Scientist: The target is a DUF960 family protein from Macrococcus, and the binder is a nanobody. The target sequence is: MTKMKAPERYITRGIQGNLSPHLQQILFSLVDTRDNDAEKNGQKADYLSVFHIKRKDKRHIQIKMLQEQPPYNLKYMIQSIEDFKKSKVYVVREDDIDPFYIMLLPTEY

The starting nanobody is: EVQLVESGGGLVRAGGSLRLSCAASLRTSDYGIIIMGWFRQDPGKEREFVAAINLNNGFTSYPDSVKGRFTISKDNARNAVYLQMNNLKPEDTAVYYCAVFLLSYSEGTLASYWGQGTQVTVSS

Backbone model:
């Protein structure tokens, strides 16, 4: 299987100060996988992905991934002891000649 | 079950280099997301994220403390990753743990597996 080059990824200052690079990697990976799956079916997923992040216990967090069009609501349990200061995060795909992702807080949208 | 085989730790002078290796026994066709990487830990402290790479698309992540000095790379044929550590500093001294994070296509838990750790000591 030939791999396509992943879109460039950008984060805001709000993300840099509030979400670890490891969690950023996971969120971008979820978006990229969803986008590639849609593209394989001749479709284009929503440009906006909404993440809710919730500590479930000392070693586990829940990440809920939402989009509006088409509706998509999946939960992922992740083993992580990392701290995070914000529970809601957006990832936006900018569709241009060279598409890219921006991760940001809702207050920065 | 995933087993991790890691190597490459040791003692090095400040400013020197080391290369860590980690191979995972896994079947890549079973997972939509495979992220491999390294964490490190000082005694009495929590593990700190060091580097990760997505084996599916090559996306890398680093914290500011190592960015520009450490480089993670992959070898998909061996399900292996390498951490090239350059310009090492005494504060990089820690036990380095290889980790793999696996997510199935449809749902579920992002499963994590960890190596036994390898000591990296940077003397001044």
């Amino acid at each position: 299987m030939t791999k396509m080059k992943a879109p460039e990824r950008y984060i805001t200052r709000g993300i840099q100060g509030n979400l670890s690079p490891h969690l950023q990697q996971i969120l971008f990976s979820l978006v990229d996988t969803r986008d590639n799956d849609a593209e394989k079916n001749g479709q284009k997923a929503d440009y906006l992905s909404v993440f809710h992040i919730k500590r479930k216990d000392k070693r586990h967090i829940q990440i809920k991934m939402l989009q509006e069009q088409p509706p998509y609501n999946l939960k992922y349990m992740i083993q992580s002891i990392e701290d995070f200061k914000k529970s809601k995060v957006y990832v936006v795909r900018e569709d241009d000649i060279d598409p890219f992702y921006i991760m940001l807080l809702p207050t920065e949208y | 079950e995933v087993q991790l085989v890691e190597s490459g730790g040791g003692l090095v002078r400040a400013g020197g280099s080391l290369r860590l290796s980690c191979a995972a026994s896994l079947r890549t066709s079973d997972y939509g997301i495979i992220i491999m990487g390294w964490f490190r830990q000082d005694p009495g402290k929590e593990r700190e994220f060091v580097a990760a790479i997505n084996l599916n698309n090559g996306f890398t992540s680093y914290p500011d403390s190592v960015k520009g000095r450490f480089t993670i790379s992959k070898d998909n044929a061996r399900n292996a990753v390498y951490l090239q550590m350059n310009n090492l500093k005494p504060e990089d001294t820690a036990v380095y743990y290889c980790a793999v994070f696996l997510l199935s296509y449809s749902e579920g838990t992002l499963a994590s597996y960890w190596g036994q750790g390898t000591q990296v000591t940077v003397s001044s």

Where do they meet?

Colleague: Along a target helix and the strands beside it. Numbering runs sequentially along each chain, not by an antibody scheme. All structures and binding changes here are computed, not measured.

Scientist: Take I34V in CDR1, with Y105R and G108N in CDR3. Binder Ile34 has no steady contact, Tyr105 grazes target Asp37, and Gly108 pairs backbones with target Met77. Is this variant likely stickier?

Colleague: Yes, it is predicted stickier and becomes the working design. Binder Arg105 forms a salt bridge with target Asp37, despite target Lys40 nearby. Binder Asn108 keeps the backbone bond and adds packing against target Tyr76, while Val34 stays uninvolved. Either gain could contribute.

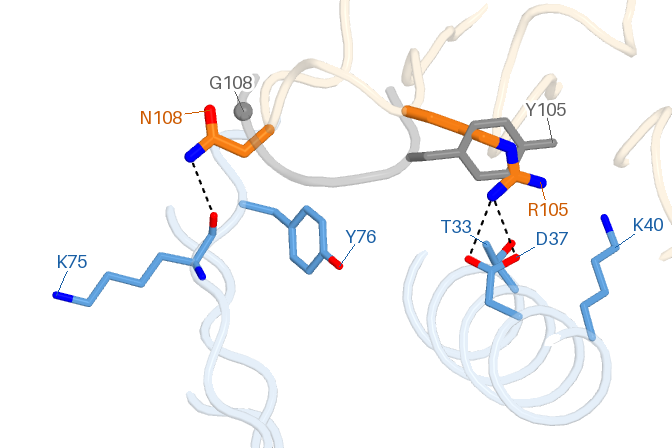
G108N and Y105R, old side chains gray and new ones orange, with target Asp37, Lys40 and Tyr76 in blue. In every panel, a dashed line is a polar contact in that particular model; the discussion ignores those that don't recur across predictions.

Scientist: Binder Leu103, in CDR3, rests against target Tyr76. Imagine a variant differing only by L103V. How does its affinity compare?

Colleague: Predicted affinity is far lower, so leucine stays. Valine only grazes target Leu30 and Tyr76, and binder Asn108 loses its packing on that tyrosine. The shorter side chain probably cannot fill this hydrophobic patch.

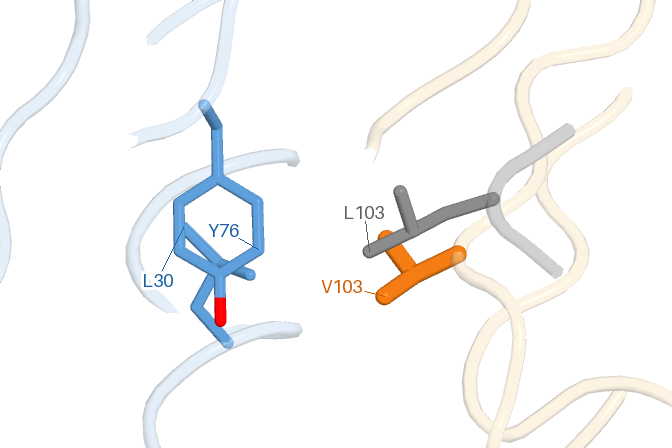
L103V beside target Leu30 and Tyr76.

Scientist: In CDR2, binder Ile53 brushes target Gln25, Asn54 hydrogen-bonds to target Ser29, and Thr60's backbone bonds to target Arg9. Is binding better or worse after I53G, N54H and T60E?

Colleague: Far worse in the prediction, so the working design stands. No reliable bound arrangement emerges, leaving no contacts to interpret. Glycine might loosen the loop, or histidine crowd the helix.

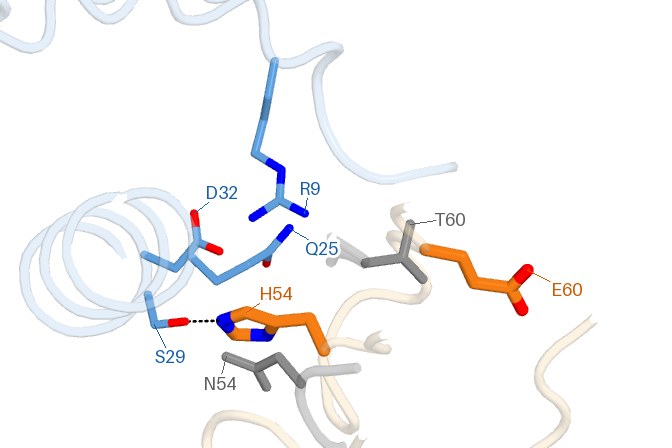
N54H and T60E with target Arg9, Gln25, Ser29 and Asp32.

Scientist: Binder Ile33, in CDR1, lies against target Ser29 and Leu30. Does I33F make the association less stable?

Colleague: No, the modelled association becomes more stable, and the edit is kept. Phenylalanine touches the same residues, while binder Leu103 gains target Leu30, and binder Leu110 trades target Ile26 for Tyr76. The larger ring may help neighbouring hydrophobic side chains fit together.

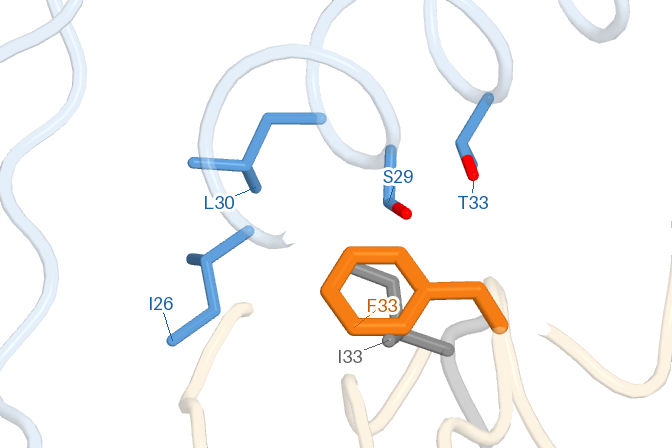
I33F with target Ile26, Ser29, Leu30 and Thr33.

Scientist: Binder Ser61, in CDR2, touches target Pro21 and hydrogen-bonds to target Gln25. In CDR3, Phe101 meets target His22, and Leu103 meets target Leu30 and Tyr76. Are S61P, F101L and L103V likely to make it stickier?

Colleague: No, it is predicted much less sticky, and none is kept. Proline touches target Gln25 without the hydrogen bond, binder Leu101 shifts to target Ile26 and Ile78, and valine retains only target Tyr76. L103V, damaging alone, may explain much of this.

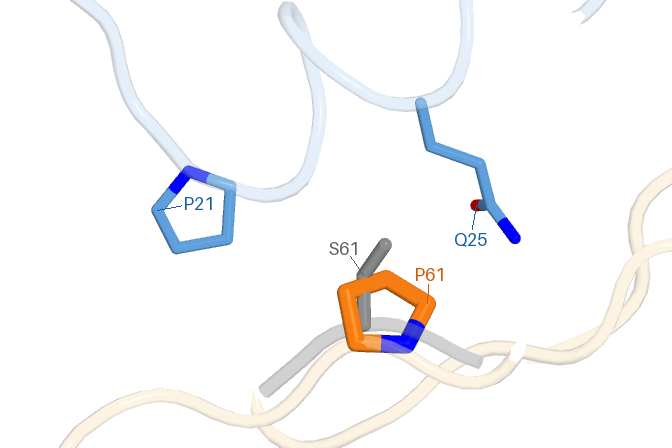
S61P beside target Pro21 and Gln25.

Scientist: Imagine G32T, L103V and L110D together. The backbone of CDR1's Gly32 bonds to target Thr33. CDR3's Leu103 and Leu110 both contact target Leu30 and Tyr76, with Leu110 also reaching target Ile78. How does affinity compare?

Colleague: Computed affinity is far lower, so the variant is dropped. Threonine rests on target Thr33, valine on target Tyr76 and Ile78, and aspartate on target Met77 and Ile78. Placing a charge against hydrophobic residues plausibly adds to the cost of L103V.

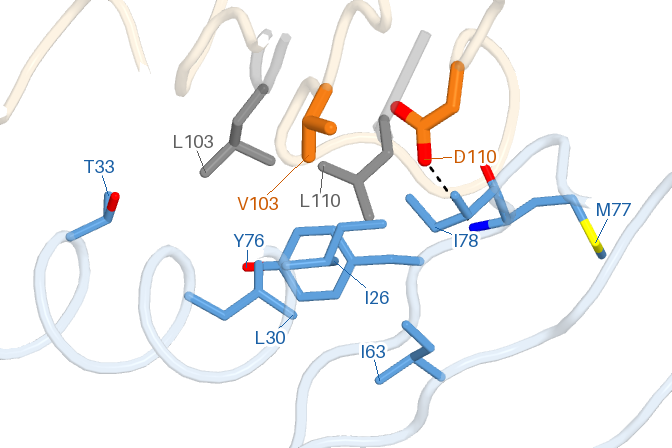
L110D and L103V with target Leu30, Tyr76, Met77 and Ile78.

Scientist: Binder Thr60 now has no lasting target contact. Is binding better or worse after T60A?

Colleague: Neither, it is expected to be similar, and the working design keeps threonine. Alanine merely brushes target Gln25, suggesting this side chain contributes little.

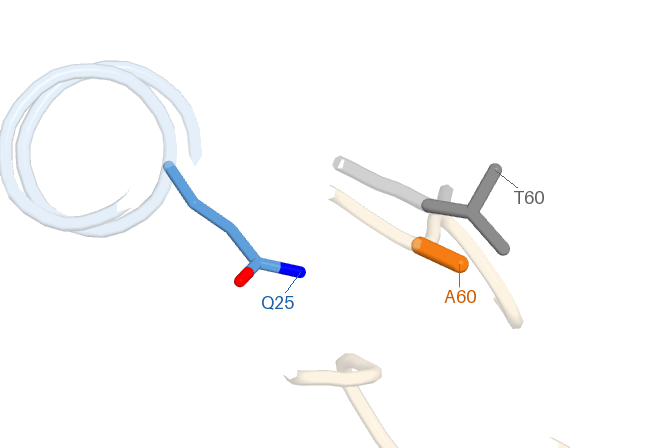
T60A beside target Gln25.

Scientist: Binder Phe33 covers target Ser29 and Leu30, and Asn54 bonds to that serine. CDR2's Phe59 lies on target Arg9, its backbone bonding to target Gln25. Do F33Y, N54G and F59I destabilize the association?

Colleague: Yes, it is predicted less stable, so they are discarded. Tyrosine and isoleucine preserve their positions' contacts, but glycine loses the serine bond, and binder Asn57 loses its bond to target Asp32. Those polar losses may be responsible, though no edit is isolated.

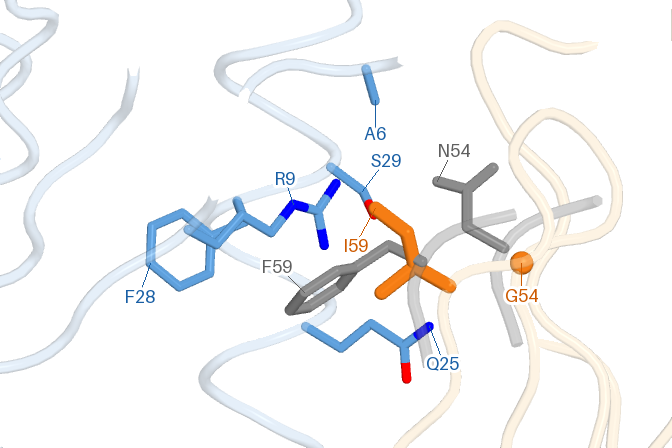
F59I and N54G with target Arg9, Gln25 and Ser29.

Scientist: Binder Phe101 leans on target His22, while Thr60 and CDR3's Glu107 have no steady partners. Are T60A, F101E and E107D likely to make it stickier?

Colleague: Yes, it is predicted stickier, and this becomes the working design. Binder Glu101 still rests against target His22 and adds a hydrogen bond. Binder Ala60 skims target Gln25, Asp107 stays free, and Ser112 loses its bond to target Gln79. A carboxylate suits histidine, and T60A alone is neutral, so F101E is a plausible cause, though E107D could contribute.

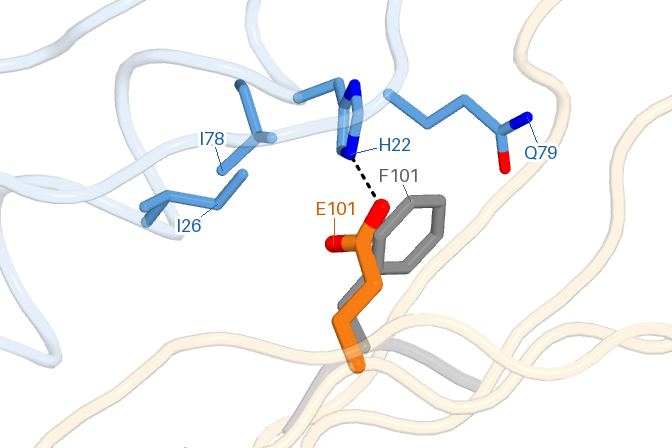
F101E with target His22, Ile26, Ile78 and Gln79.

Scientist: Picture F33I, E101M and R105L, where the old residues engage target Ser29 and Leu30, His22, and Asp37, respectively. How does affinity compare?

Colleague: Modelled affinity is lower, so nothing carries forward. Isoleucine keeps those helix contacts and adds target Thr33, methionine leaves target His22 for Ile26 and Ile78, and leucine loses the salt bridge. Undoing I33F and giving up polar partners may both cost something.

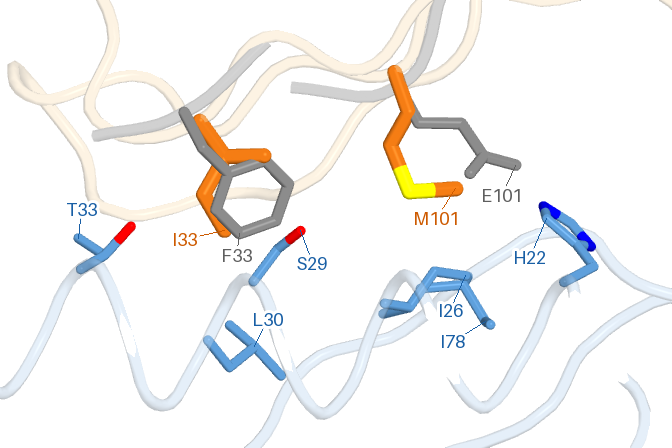
F33I and E101M with target His22, Ile26, Ser29, Leu30 and Ile78.

Scientist: Binder Ser112, in CDR3, now hardly reaches target Gln79. Is binding better or worse after S112T?

Colleague: Predicted binding is similar, so serine stays. Threonine makes the same glancing contact, and its extra methyl apparently finds nothing useful.

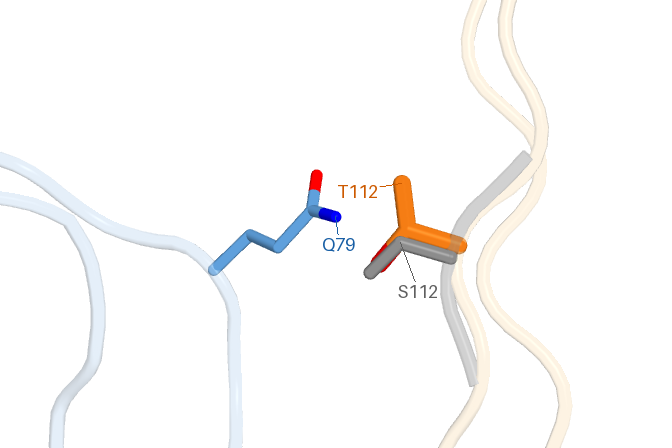
S112T beside target Gln79.

Scientist: Binder Leu103 sits on target Tyr76. Does L103R make the association less stable?

Colleague: Yes, computed stability falls, and leucine is retained. Arginine touches target Thr33 and Tyr76 and even forms a salt bridge with target Asp37. But binder Arg105 already pairs with that aspartate, so another charge may not repay the cost of shedding water.

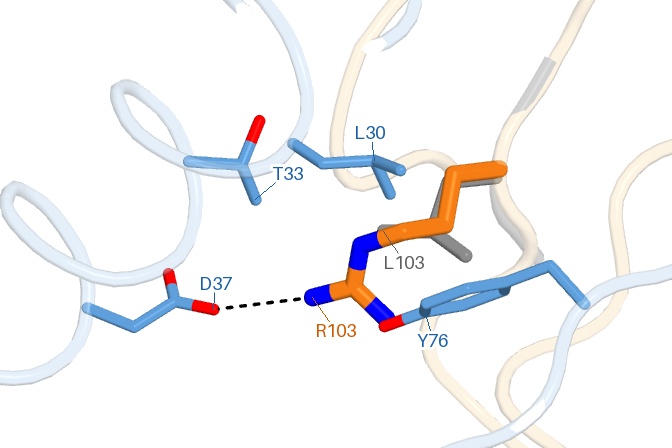
L103R with target Leu30, Thr33, Asp37 and Tyr76.

Scientist: Binder Asn54 bonds to target Ser29, CDR2's Asn57 touches target Ala6 and bonds to target Asp32, and Asn108 skims target Leu74 and Tyr76. Are N54R, N57D and N108I likely to make it stickier?

Colleague: No, it is predicted less sticky, so the asparagines remain. Arginine keeps the serine bond and pairs with target Asp32, aspartate pairs with target Arg9, and isoleucine settles on target Leu74 and Tyr76. However, the arginine also approaches target Arg9, and the aspartate target Asp32, so repulsion may outweigh the salt bridges.

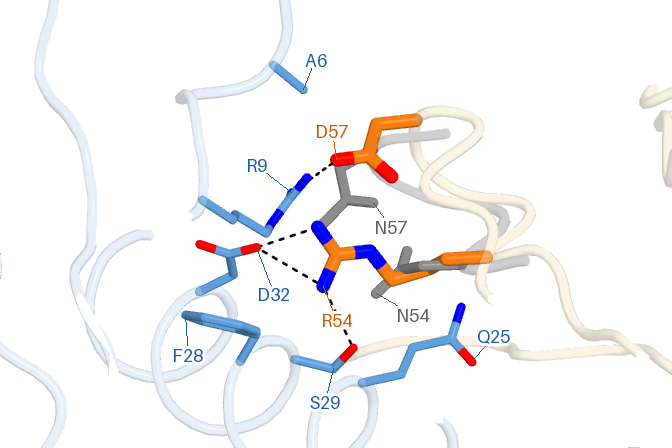
N54R and N57D with target Ala6, Arg9, Ser29 and Asp32.

Scientist: Imagine F33L, A60P and S112R. Binder Phe33 contacts target Ser29 and Leu30, while Ala60 and Ser112 graze target Gln25 and Gln79, respectively. How does affinity compare?

Colleague: Expected affinity is comparable, leaving the working design unchanged. Leucine keeps only target Ser29, proline still grazes target Gln25, and arginine bonds to target Gln79's backbone. Binder Asn108 also regains backbone pairing with target Met77. Gains and losses may cancel.

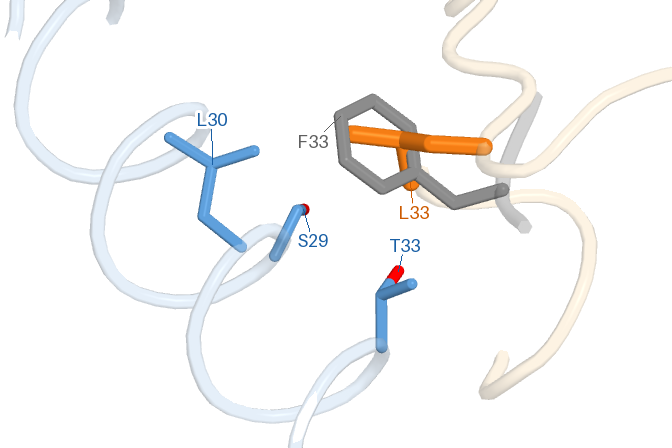
F33L with target Ser29, Leu30 and Thr33.

Scientist: Binder Glu101 bonds to target His22, Arg105 pairs with target Asp37, and Leu110 lies against target Tyr76 and Ile78. Is binding better or worse after E101G, R105H and L110S?

Colleague: Worse, by prediction, so they are set aside. Glycine loses target His22, and histidine scarcely reaches target Asp37. Serine keeps target Tyr76 and bonds to target Met77's backbone, but loses target Ile78. That new bond probably cannot replace the lost polar and hydrophobic contacts.

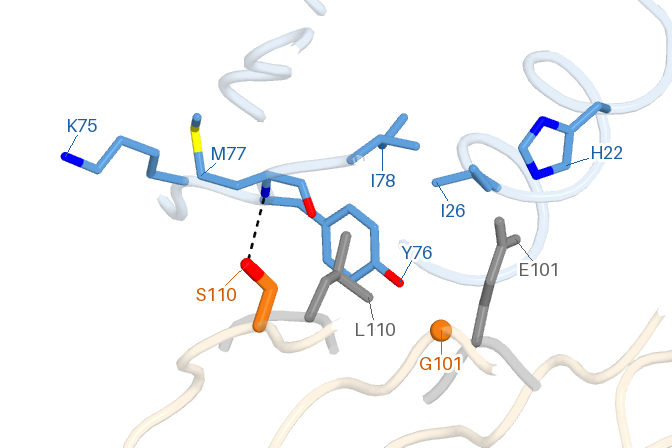
L110S and E101G with target His22, Tyr76, Met77 and Ile78.

Scientist: CDR1's Ile35 rests on target Gln25 and Ile26, Phe33 on target Ser29 and Leu30, and CDR3's Leu110 on target Tyr76 and Ile78. Do F33Y, I35F and L110I destabilize the association?

Colleague: Yes, the modelled complex is less stable, and none is adopted. Each position keeps its partners and binder Phe35 adds target Ser29, but framework Phe39 loses target His22. Crowding is possible, though the contacts offer no clear explanation.

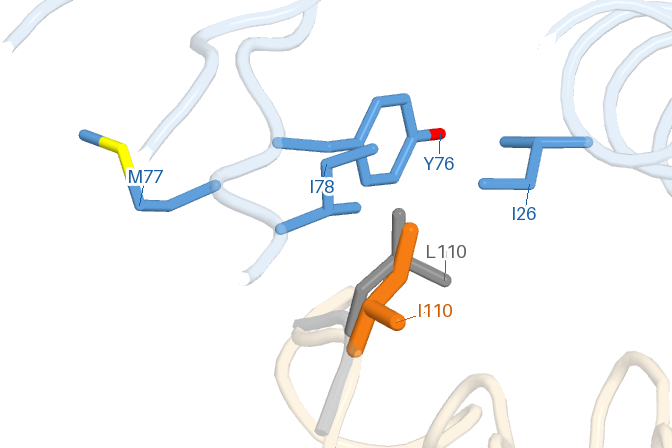
L110I with target Ile26, Tyr76, Met77 and Ile78.

Scientist: Binder Asn108 lightly touches target Leu74 and Tyr76. Is N108D likely to make it stickier?

Colleague: No, predicted binding is about unchanged, so asparagine stays. Aspartate rests against target Leu74 without a charged partner, which may be why it adds nothing.

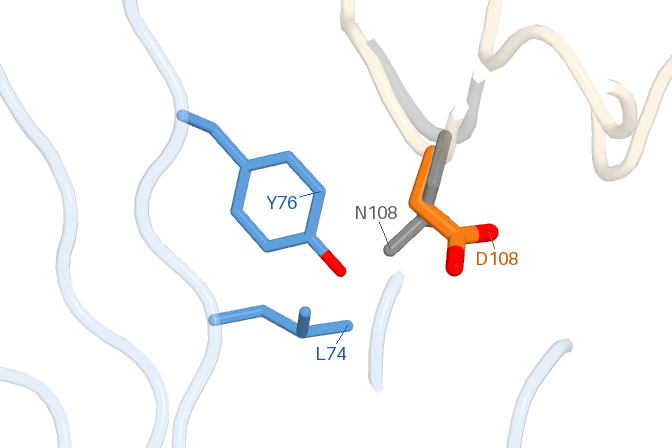
N108D beside target Leu74 and Tyr76.

Scientist: Imagine N108S instead, starting from those same light contacts. How does affinity compare?

Colleague: Computed affinity is roughly the same, and asparagine again stays. Serine brushes target Lys75 and Tyr76, and a salt bridge between framework Glu46 and target Lys58 brings no evident benefit. Binder position 108 seems tolerant of small polar residues.

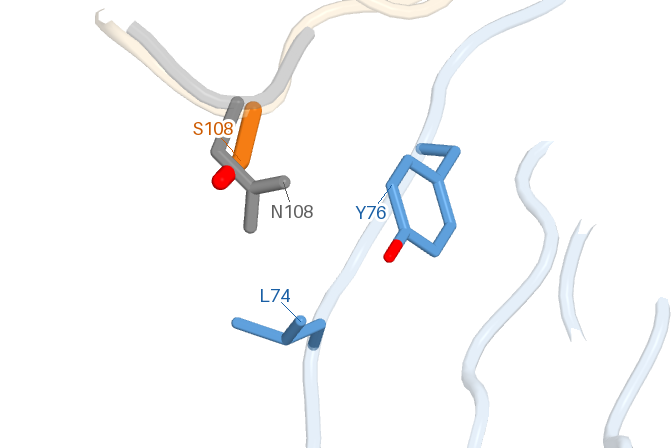
N108S beside target Leu74 and Tyr76.

Scientist: Which design is best overall?

Colleague: The working design carrying I33F, I34V, T60A, F101E, Y105R, E107D and G108N, which is predicted to bind far better than the start, with a confidently modelled interface. Its sequence is: EVQLVESGGGLVRAGGSLRLSCAASLRTSDYGFVIMGWFRQDPGKEREFVAAINLNNGFASYPDSVKGRFTISKDNARNAVYLQMNNLKPEDTAVYYCAVELLSRSDNTLASYWGQGTQVTVSS

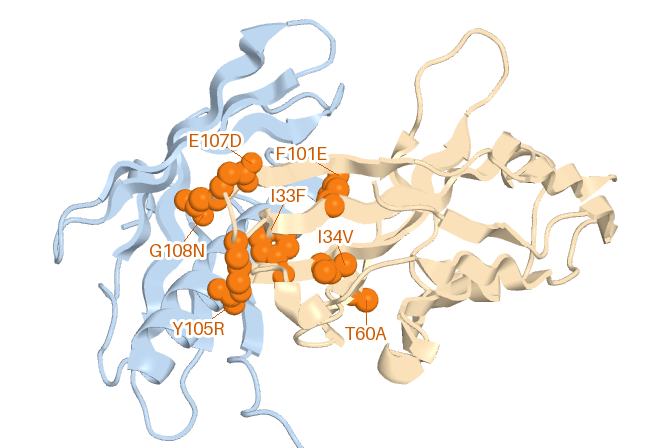
The final complex, target pale blue and binder pale orange, with side chains that differ from the start as orange spheres.

Scientist: What does this target want from a binder?

Colleague: The predictions favor a hydrophobic centre: binder Phe33 and Ile35 against the target helix, and binder Leu103 and Leu110 around target Tyr76. Single edits support phenylalanine over isoleucine at 33, and leucine over valine or arginine at 103.

Around that centre, they favor matched polar partners: binder Glu101 with target His22, Arg105 with target Asp37, Asn54 and Asn57 with target Ser29 and Asp32, and Ser61 with target Gln25. These preferences are less certain because they come from combined edits. Binder positions 60, 108 and 112 tolerate modest changes.

They argue against shortening or charging binder position 103 and, more tentatively, against making 110 polar or placing charges where target Arg9 and Asp32 lie together. A new salt bridge alone does not ensure better predicted binding, so weigh what surrounds it and what it replaces.